# Reading a Helical Binder Against a NifB/NifX Family Protein, One Replacement at a Time

The target is a NifB/NifX family molybdenum-iron cluster-binding protein from *Pleomorphochaeta* sp., and the sequence shown may be only one domain of it. The binder is a 92-residue minibinder.

Target sequence: MKIGIALMEKNIEKDINQTFARAPYFAIYNSDNKEVVYFNNAAKDVSGGAGVKAAQFFVDNNVDAIIAYRLGENAVQVLTKSNIKLFAPREELTAINNINLLIDNELNTLVDIHSGYHHG

Starting binder sequence: SLEGKTLEEYKELLSLEVKDLQKKGFTDENISDIIDYIQELITMKSREEAVNEIVESMGKDLLGKVDITDEEFKTILSNMFDILKERDKLLQ

Folding the sequences together gives this model.
């Protein structure tokens, strides 16, 4: 499973970046071999479509899931159209710890607000 | 007041701001980026902080290509921020 995240530094021992589209770096963690690849985010300085371009980057890299604090609705549309699953990080944990929680199926979906009842 | 509207009313209000941006020369790609950027900042920044960040990040390159002043752009962004913030409360 390939897991995408946004980072302030090229280090998954640090926190997931609170913003997505204009984060300076992306990482893709492959749970099958436990390898991570880091990328400079080409979309961080664009004047238009940064959310869509960031989402398309993960689509083009065959990512299966993304862990992000918040996504714009246009980025979400691109990601969900490609069947990429979206998860919310736990704020107190690093990127690698959140990745391990995702692998253990212990993270909430990013847009899981309709399990039949509303939560405040 | 902006509070207490329906989802359809917020959609209508947002569409008016979008149409204003389109009239000033913003592309659909520019507008989708603005909406996404606001949505990423909406829970961590005040309106003024978010608007200033978006103008600093996008405005230098973009404002040379569209028919808008900094003040007009900040006003539209402020309106969009408020609309999207209230709409998001209904989607929670």
């Amino acid at each position: 499973m390939k897991i995408g995240i946004a980072l302030m530094e090229k280090n998954i021992e640090k926190d997931i970046n609170q913003t997505f589209a204009r984060a300076p770096y992306f990482a893709i963690y492959n749970s099958d071999n436990k390898e991570v690849v880091y990328f400079n985010n080409a979309a961080k300085d664009v004047s238009g479509g940064a959310g869509v371009k960031a989402a398309q980057f993960f689509v083009d890299n065959n990512v299966d899931a993304i862990i992000a604090y918040r996504l714009g609705e246009n980025a979400v549309q691109v990601l969900t159209k490609s069947n990429i699953k979206l998860f919310a990080p736990r704020e107190e944990l690093t990127a690698i710890n959140n990745i391990n929680l995702l692998i253990d199926n212990e993270l909430n979906t990013l847009v899981d607000i309709h399990s039949g009842y509303h939560h405040g | 007041s902006l509070e207490g509207k329906t989802l359809e009313e917020y959609k209508e209000l947002l569409s008016l701001e979008v149409k204003d941006l389109q009239k000033k020369g913003f592309t659909d790609e520019n507008i989708s980026d603005i909406i996404d950027y606001i949505q990423e900042l909406i829970t961590m920044k005040s309106r003024e902080e978010a608007v200033n960040e978006i103008v600093e990040s996008m405005g230098k390159d973009l404002l040379g290509k569209v028919d808008i002043t900094d003040e007009e752009f900040k006003t539209i962004l402020s309106n969009m921020f408020d609309i999207l913030k209230e709409r998001d409360k209904l989607l929670q």

All structures and binding outcomes here were computed from models; none has been tested at the bench.

The site on the target combined loops with the ends of helices. One loop ran through Q18, T19, F20, A21 and R22. A glycine-rich turn, S47 to G49, led into a helix beginning near A50. A third stretch, R70 to G72, led into another helix at E73, N74 and A75. The target's tail, around I113 and H114, lay nearby.

The binder met this surface mostly with its second helix. There D33 formed a salt bridge with target R22, D36 capped the stretch from E73 to A75 with hydrogen bonds, Q39 bonded to E73, and E40 reached the backbone of F20 and A21. Helix 3 added S57 and D61, which hydrogen-bonded to R22 and S47. Helix 4 added two salt bridges, R87 to E73 and D88 to R70.

Each design below altered the best design so far. A replacement was carried forward only if it was predicted to improve binding.

## I42L/M44A

Both residues sit on helix 2. I42 only grazed target R70, while M44 packed against Q18 and T19. I42L/M44A yielded a binder that, compared to the best design so far, was predicted to grip the target about as firmly, so neither replacement was kept. L42 still grazed R70, and A44 had no steady contact. The lost methionine packing may have been worth little, although L42 could have masked a small cost.

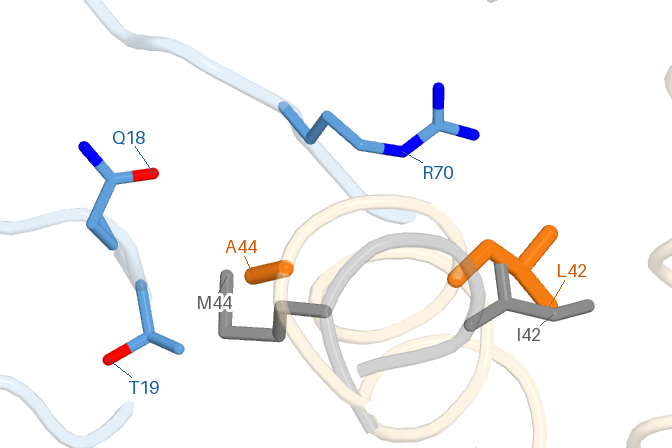
I42L and M44A near target residues Q18, T19 and R70, with old side chains in gray, new ones in orange and the target in blue. Throughout, dashed lines are the polar contacts of just the one model drawn; a bond that most other predictions lack is treated as absent in the text.

## D88G

D88, on helix 4, held a salt bridge with target R70. If D88G were made, binding would probably be badly compromised, and D88 stayed. The model gave no dependable placement for this variant, so its contacts cannot be read. Glycine has no side chain to carry a charge, so the loss of the partner for R70 is a likely reason.

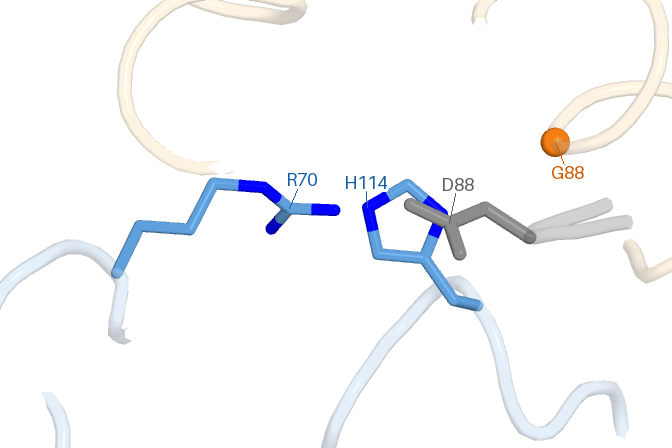
D88G beside target residues R70 and H114.

## D33E/Q39I

D33 paired with target R22, packed on G48, G49 and A50, and used its side chain to hydrogen-bond to the backbone of G49 and A50. Q39 packed on G72 and E73, and its side chain bonded to E73, while its own backbone bonded to R70. Were the binder to take on D33E/Q39I, the predicted result would be a large loss of binding. Neither was kept, and the modeled pose was too uncertain to interpret. Isoleucine cannot form Q39's side-chain hydrogen bonds, but the pairing hides how much each replacement cost.

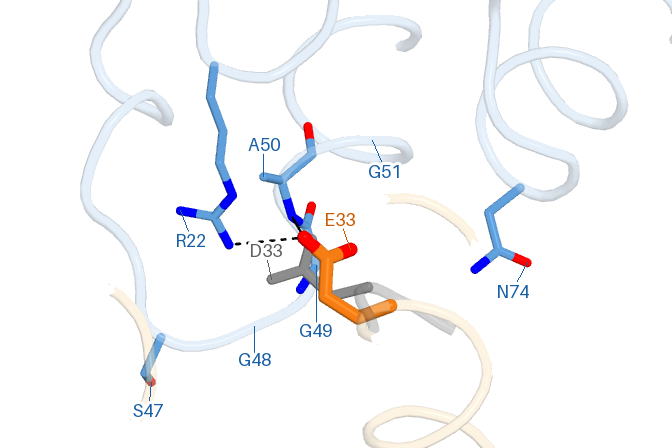
D33E near target residues R22, G48, G49 and A50.

## Q39A

Here the same glutamine, with the same contacts to R70, G72 and E73, was replaced on its own. The annotation for Q39A would read: probably a worse binder. The drop was clear, though not among the most severe kind, and Q39 remained. No reliable pose came with it. Alanine has no polar side-chain group, so the lost hydrogen bonds to E73 probably mattered.

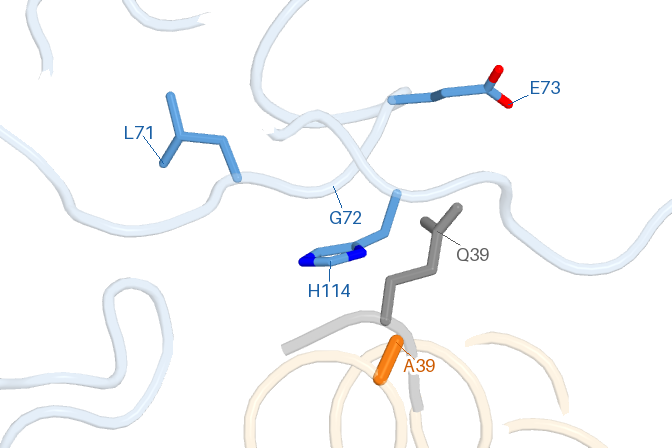
Q39A near target residues G72, E73 and H114.

## D36P

D36 sits mid-helix and packed on target G72 and N74. Its side chain hydrogen-bonded to the backbone of E73, N74 and A75, and also to N74 itself. It was binding to the target that was assessed for the D36P variant, and the variant was predicted to bind far less strongly than the best design so far. D36 was retained. The variant had no trustworthy pose. Proline is poorly tolerated inside a helix and lacks the carboxylate, so either the fold or the contacts may have suffered.

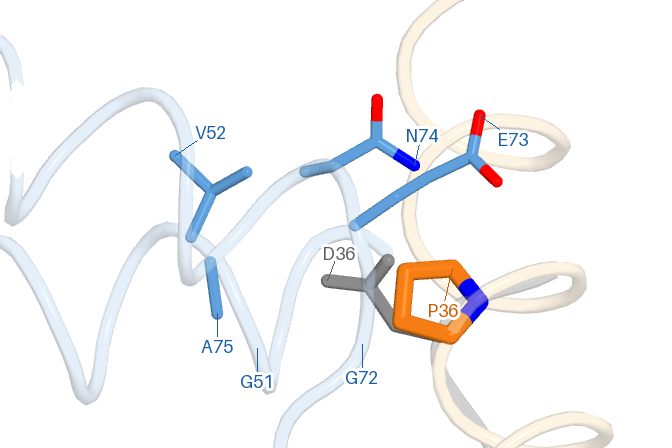
D36P laid onto the earlier design's pose, near target residues G72, E73, N74 and A75.

## Y37F/E40P

Y37 packed on target R22. E40 packed on F20, and its side chain hydrogen-bonded to the backbone of F20 and A21. Bearing Y37F/E40P, the binder was predicted to bind the target much less strongly, and both original residues stayed. Its placement on the target could not be settled. A proline in the helix is the likelier culprit, but the pair was never separated.

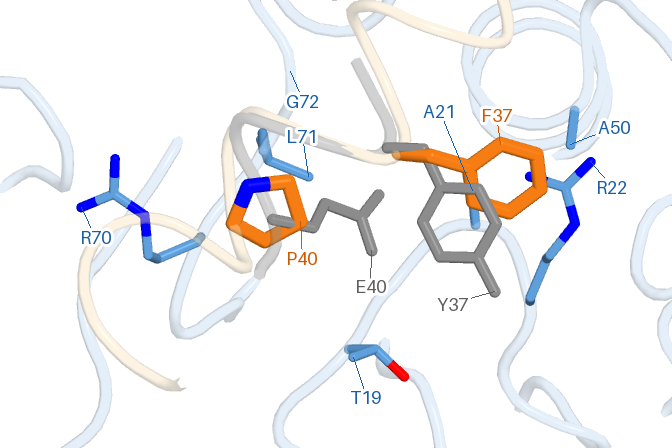
Y37F and E40P laid onto the earlier design's pose, near target residues A21, R22 and R70.

## E29M/L41Q

E29, near the start of helix 2, packed on target G48 and G49 and shared a backbone-to-backbone hydrogen bond with G49. L41 only brushed T19. E29M/L41Q yielded a binder that, compared to the best design so far, was predicted to grip the target far less firmly. The original pair was kept. No pose was dependable enough to show why. Methionine removes a negative charge and glutamine adds polarity where there was a greasy side chain; either could have done the harm.

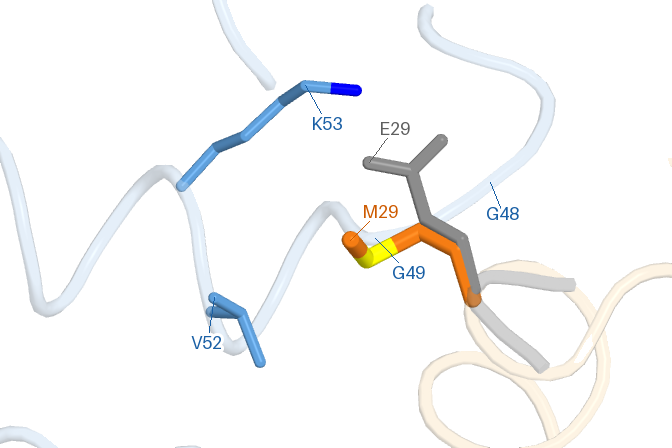
E29M laid onto the earlier design's pose, near target residues G48, G49 and K53.

## E29D

This replacement shortened E29, with its packing on G48 and G49, while preserving its charge. If E29D were made, binding would probably be essentially untouched, so E29 remained. D29 kept the backbone bond to G49 but lost the steady packing on the two glycines. That bond does not depend on side-chain length, which may be why the change was tolerated.

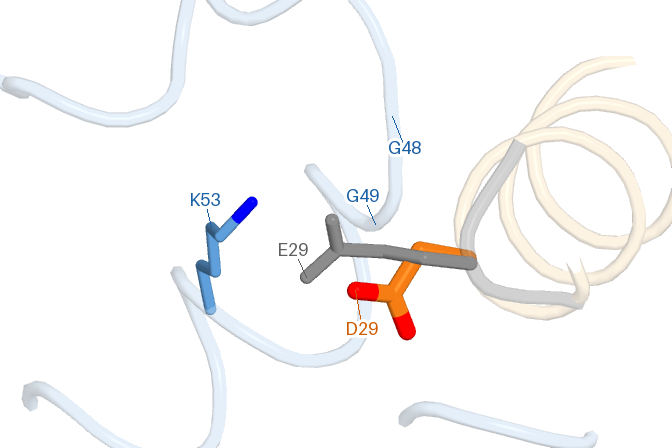
E29D near target residues G48, G49 and K53.

## Q39S/L62A

Q39 again offered its bonds to R70 and E73 and its packing on G72. L62, on helix 3, merely skimmed target S47. Were the binder to take on Q39S/L62A, the predicted result would be a large loss of binding, and both were dropped. The modeled complex was not clear enough to list new contacts. Serine is polar but much shorter than glutamine, so it may not have reached E73; L62A could also have contributed.

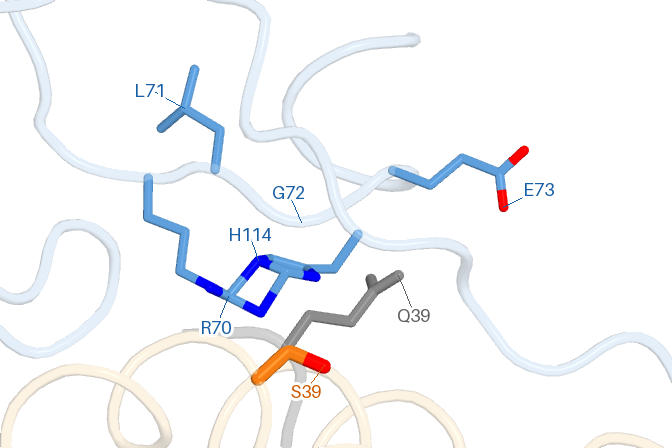
Q39S near target residues R70, G72, E73 and H114.

## M44L

M44 still packed on Q18 and T19 in the best design so far. For M44L alone, the annotation would read: probably a better binder. The gain was clear, and L44 was carried forward. L44 packed on Q18 but no longer on T19, while L62 of the binder now packed on S47. Leucine keeps the greasy character in a more compact, branched shape, which may suit this spot, though the contacts explain the gain only in part.

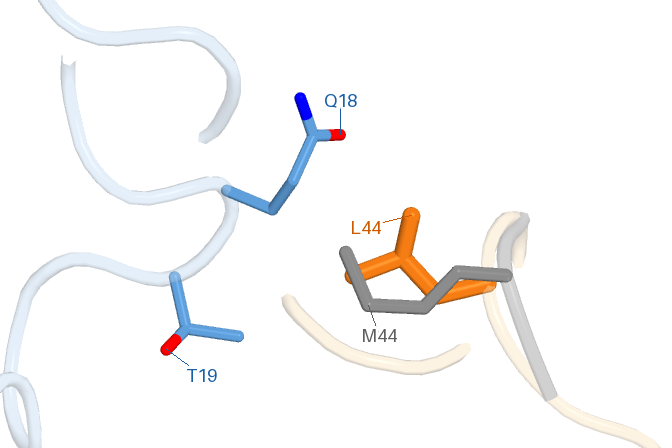
M44L near target residues Q18 and T19.

## L44Y

The new leucine, packed on target Q18, was next exchanged for a larger aromatic residue. It was binding to the target that was assessed for the L44Y variant, which was predicted to bind far less strongly than the best design so far. L44 stayed. Y44 packed on Q18 and even hydrogen-bonded to it, and Q39 gained packing on H114. Yet E29 lost its backbone bond to G49, S32 lost its backbone bond to N74, and D33 lost its packing on A50. The bulk of tyrosine probably shifted helix 2, costing more than the new bond returned.

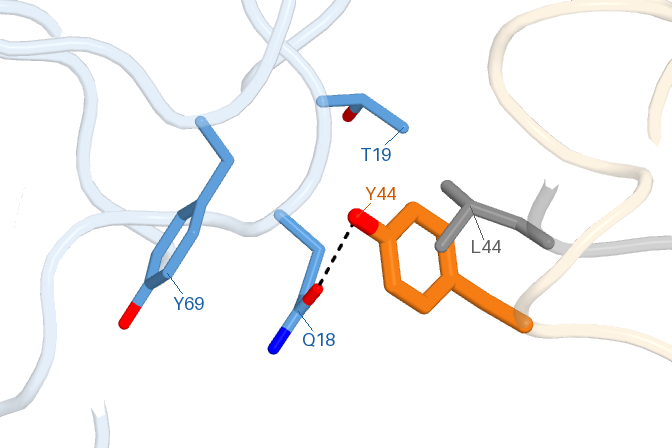
L44Y near target residues Q18, T19 and Y69.

## Q39H/M58S

Q39 made its usual bonds to R70 and E73, and M58, on helix 3, packed on target S47. Bearing Q39H/M58S, the binder was predicted to bind the target much less strongly, so neither replacement was adopted. The pose was left unresolved. Histidine's ring differs in shape from glutamine's flexible amide and may not have reproduced its bonds, while serine gave up M58's greasy bulk. The two effects cannot be divided.

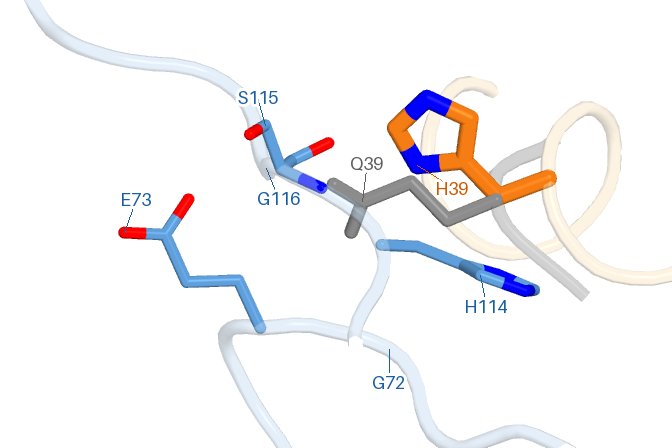
Q39H near target residues G72, E73 and H114.

## N30T/D36E

N30 lightly touched target S47 and G48. D36 made its cluster of bonds to E73, N74 and A75. N30T/D36E yielded a binder that, compared to the best design so far, was predicted to grip the target far less firmly, and N30 and D36 were restored. No confident contacts could be assigned. Glutamate keeps the charge of aspartate but is longer, which may spoil a close fit here; N30T leaves some doubt.

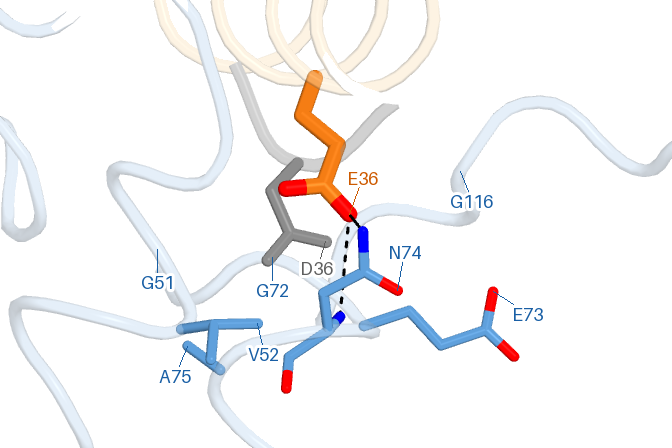
D36E near target residues G72, E73, N74 and A75.

## D33E/M58Y

D33 still bridged to R22 and bonded to the backbone of G49 and A50, while M58 packed on S47. If D33E/M58Y were made, binding would probably be severely compromised, and both were set aside. Once more the model offered no firm pose. A longer acid at 33 or a bulky ring at 58 might crowd the interface, and this design cannot say which.

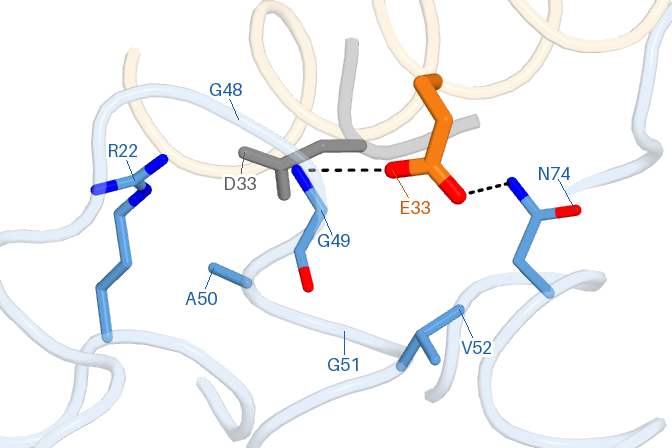
D33E near target residues R22, G48, G49 and A50.

## T27S/L91Q

T27, in the loop before helix 2, had no steady contact with the target. L91, near the end of helix 4, barely met S115. Were the binder to take on T27S/L91Q, the predicted result would be a clear improvement in binding, and both replacements were carried forward. S27 still touched nothing steadily, and Q91 only skimmed H114. These contacts do not explain the gain, and it cannot be assigned to either replacement.

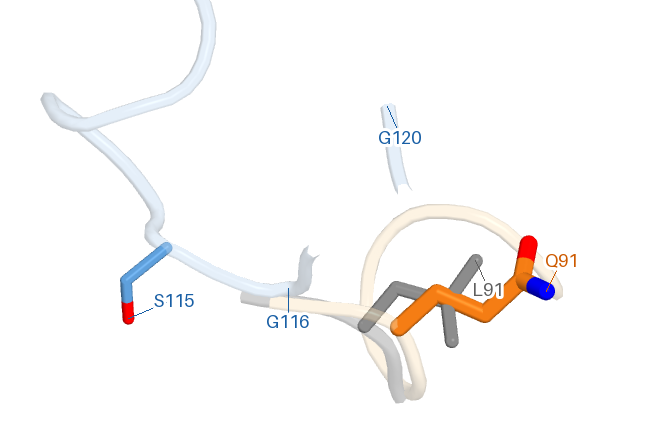
L91Q near target residues S115, G116 and G120.

## Q39E

Q39's side chain bonded to target E73, and its backbone bonded to R70. This replacement changed its neutral amide to a negatively charged acid of similar size. The annotation for Q39E would read: probably a much worse binder. Q39 was kept. E39 retained the backbone bond to R70 and gained a hydrogen bond and packing with H114, but its contacts with E73 and G72 disappeared, as did the packing of I35 on E73. Repulsion between two negative charges is the likely reason.

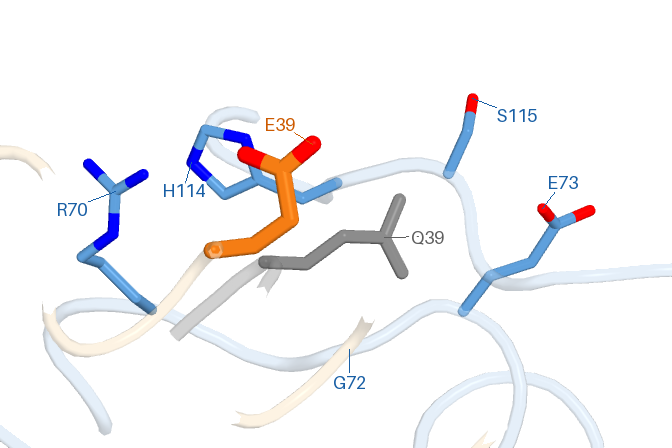
Q39E near target residues R70, E73 and H114.

## S57Y

S57, on helix 3, hydrogen-bonded to target R22. It was binding to the target that was assessed for the S57Y variant, which was predicted to bind less strongly than the best design so far. S57 stayed. Y57 packed on R22 and K44 of the target, and its side chain bonded to the backbone of K44 and V46. Meanwhile binder residues M58, D61 and L62 lost their contacts with S47. The large ring probably crowded helix 3 away from its earlier fit.

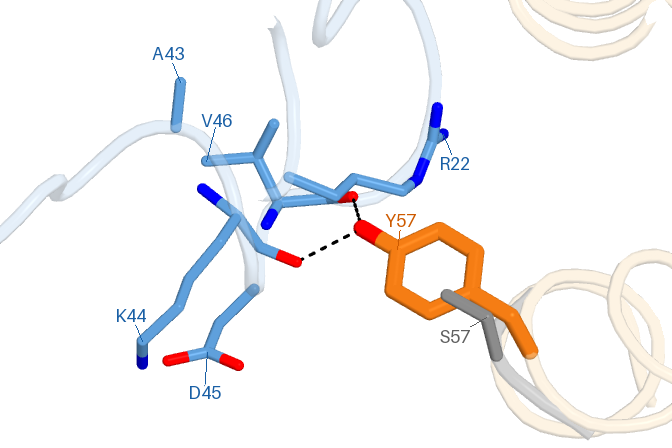
S57Y near target residues R22, K44 and V46.

## S57D/D88E

S57 hydrogen-bonded to R22, and D88 held its salt bridge with R70. Bearing S57D/D88E, the binder was predicted to bind the target much more strongly, and both replacements were carried forward. D57 formed a salt bridge with R22. E88 kept the one with R70 and also packed on I113, where Q91 now packed and hydrogen-bonded to the backbone. The S47 contacts of M58, D61 and L62 were lost here too, so losing them need not be ruinous. Added negative charge beside R22 probably helped, but the pair shares the credit.

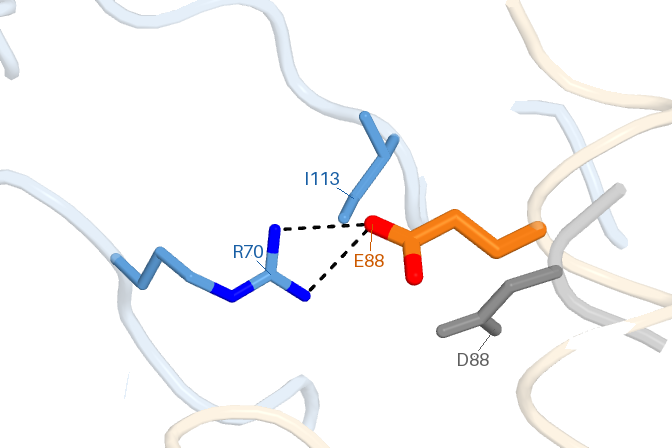
D88E near target residues R70 and I113.

## R87K/E88D

R87 held a salt bridge with target E73, and E88 combined its salt bridge to R70 with packing on I113. R87K/E88D yielded a binder that, compared to the best design so far, was predicted to grip the target less firmly, so R87 and E88 stayed. Both salt bridges survived in the model, but D88 no longer packed on I113. Aspartate's shorter side chain may explain that lost contact, though R87K could share the blame.

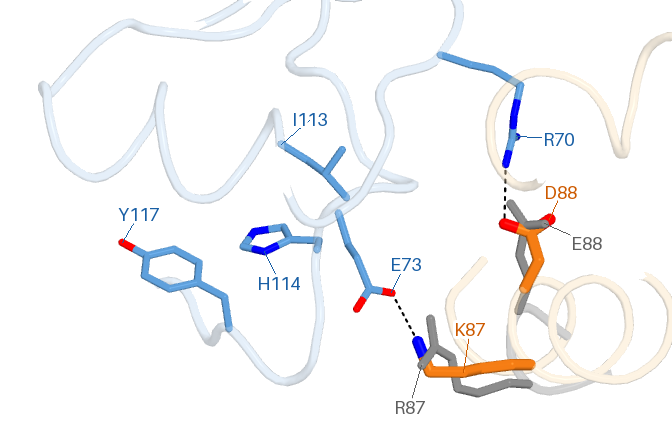
R87K and E88D near target residues R70, E73 and I113.

## The best design overall

The best design carried T27S, M44L, S57D, D88E and L91Q, and was predicted to bind far more strongly than the starting design.

Final binder sequence: SLEGKTLEEYKELLSLEVKDLQKKGFSDENISDIIDYIQELITLKSREEAVNEIVEDMGKDLLGKVDITDEEFKTILSNMFDILKEREKLQQ

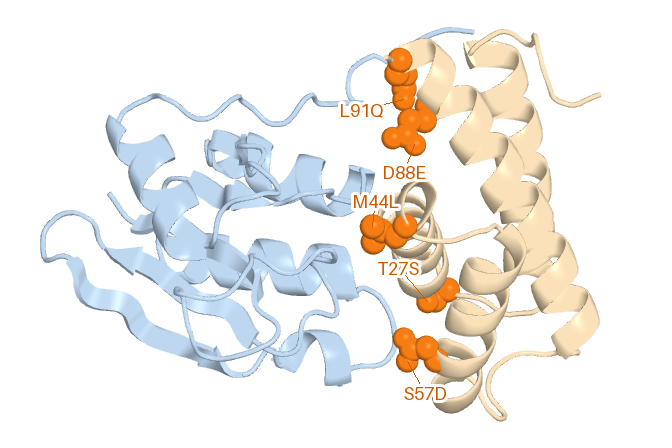
The whole final complex, with the target in pale blue, the binder in pale orange and the side chains that differ from the start as orange spheres.

## What this target wants from a binder

The predictions favor a polar, tightly fitted second helix. Position 39 gave the most consistent lesson: glutamine, which bonds to target E73 and stays uncharged, was never bettered. Alanine and glutamate each lost ground alone, glutamate badly; isoleucine, serine and histidine failed in company with other replacements.

Aspartate is favored at 33, facing R22 and the glycine turn, and at 36, facing E73 to A75. Glutamate did poorly at both, but always alongside another replacement. Proline at 36 was strongly disfavored by itself, and proline at 40 fared badly alongside Y37F, so prolines within this helix are best avoided. Position 29 tolerated a shorter acid; methionine there fell far behind, though together with L41Q.

Position 44, over Q18, favors a mid-sized greasy side chain. Leucine helped, tyrosine hurt badly, and alanine was neutral when paired with I42L.

At the edges, the predictions favor acids facing the target's arginines. Position 57 seems to suit a small acid near R22 and not a bulky ring. Position 88 needs more than glycine opposite R70, and glutamate, which also reaches I113, looks preferable to aspartate, although the evidence comes from paired replacements. Arginine at 87, bridging to E73, is worth keeping, with the same caution.

The broader lesson is to match charge and length together. A new contact, such as the one tyrosine made with Q18, is a poor bargain if it disturbs the bonds around it.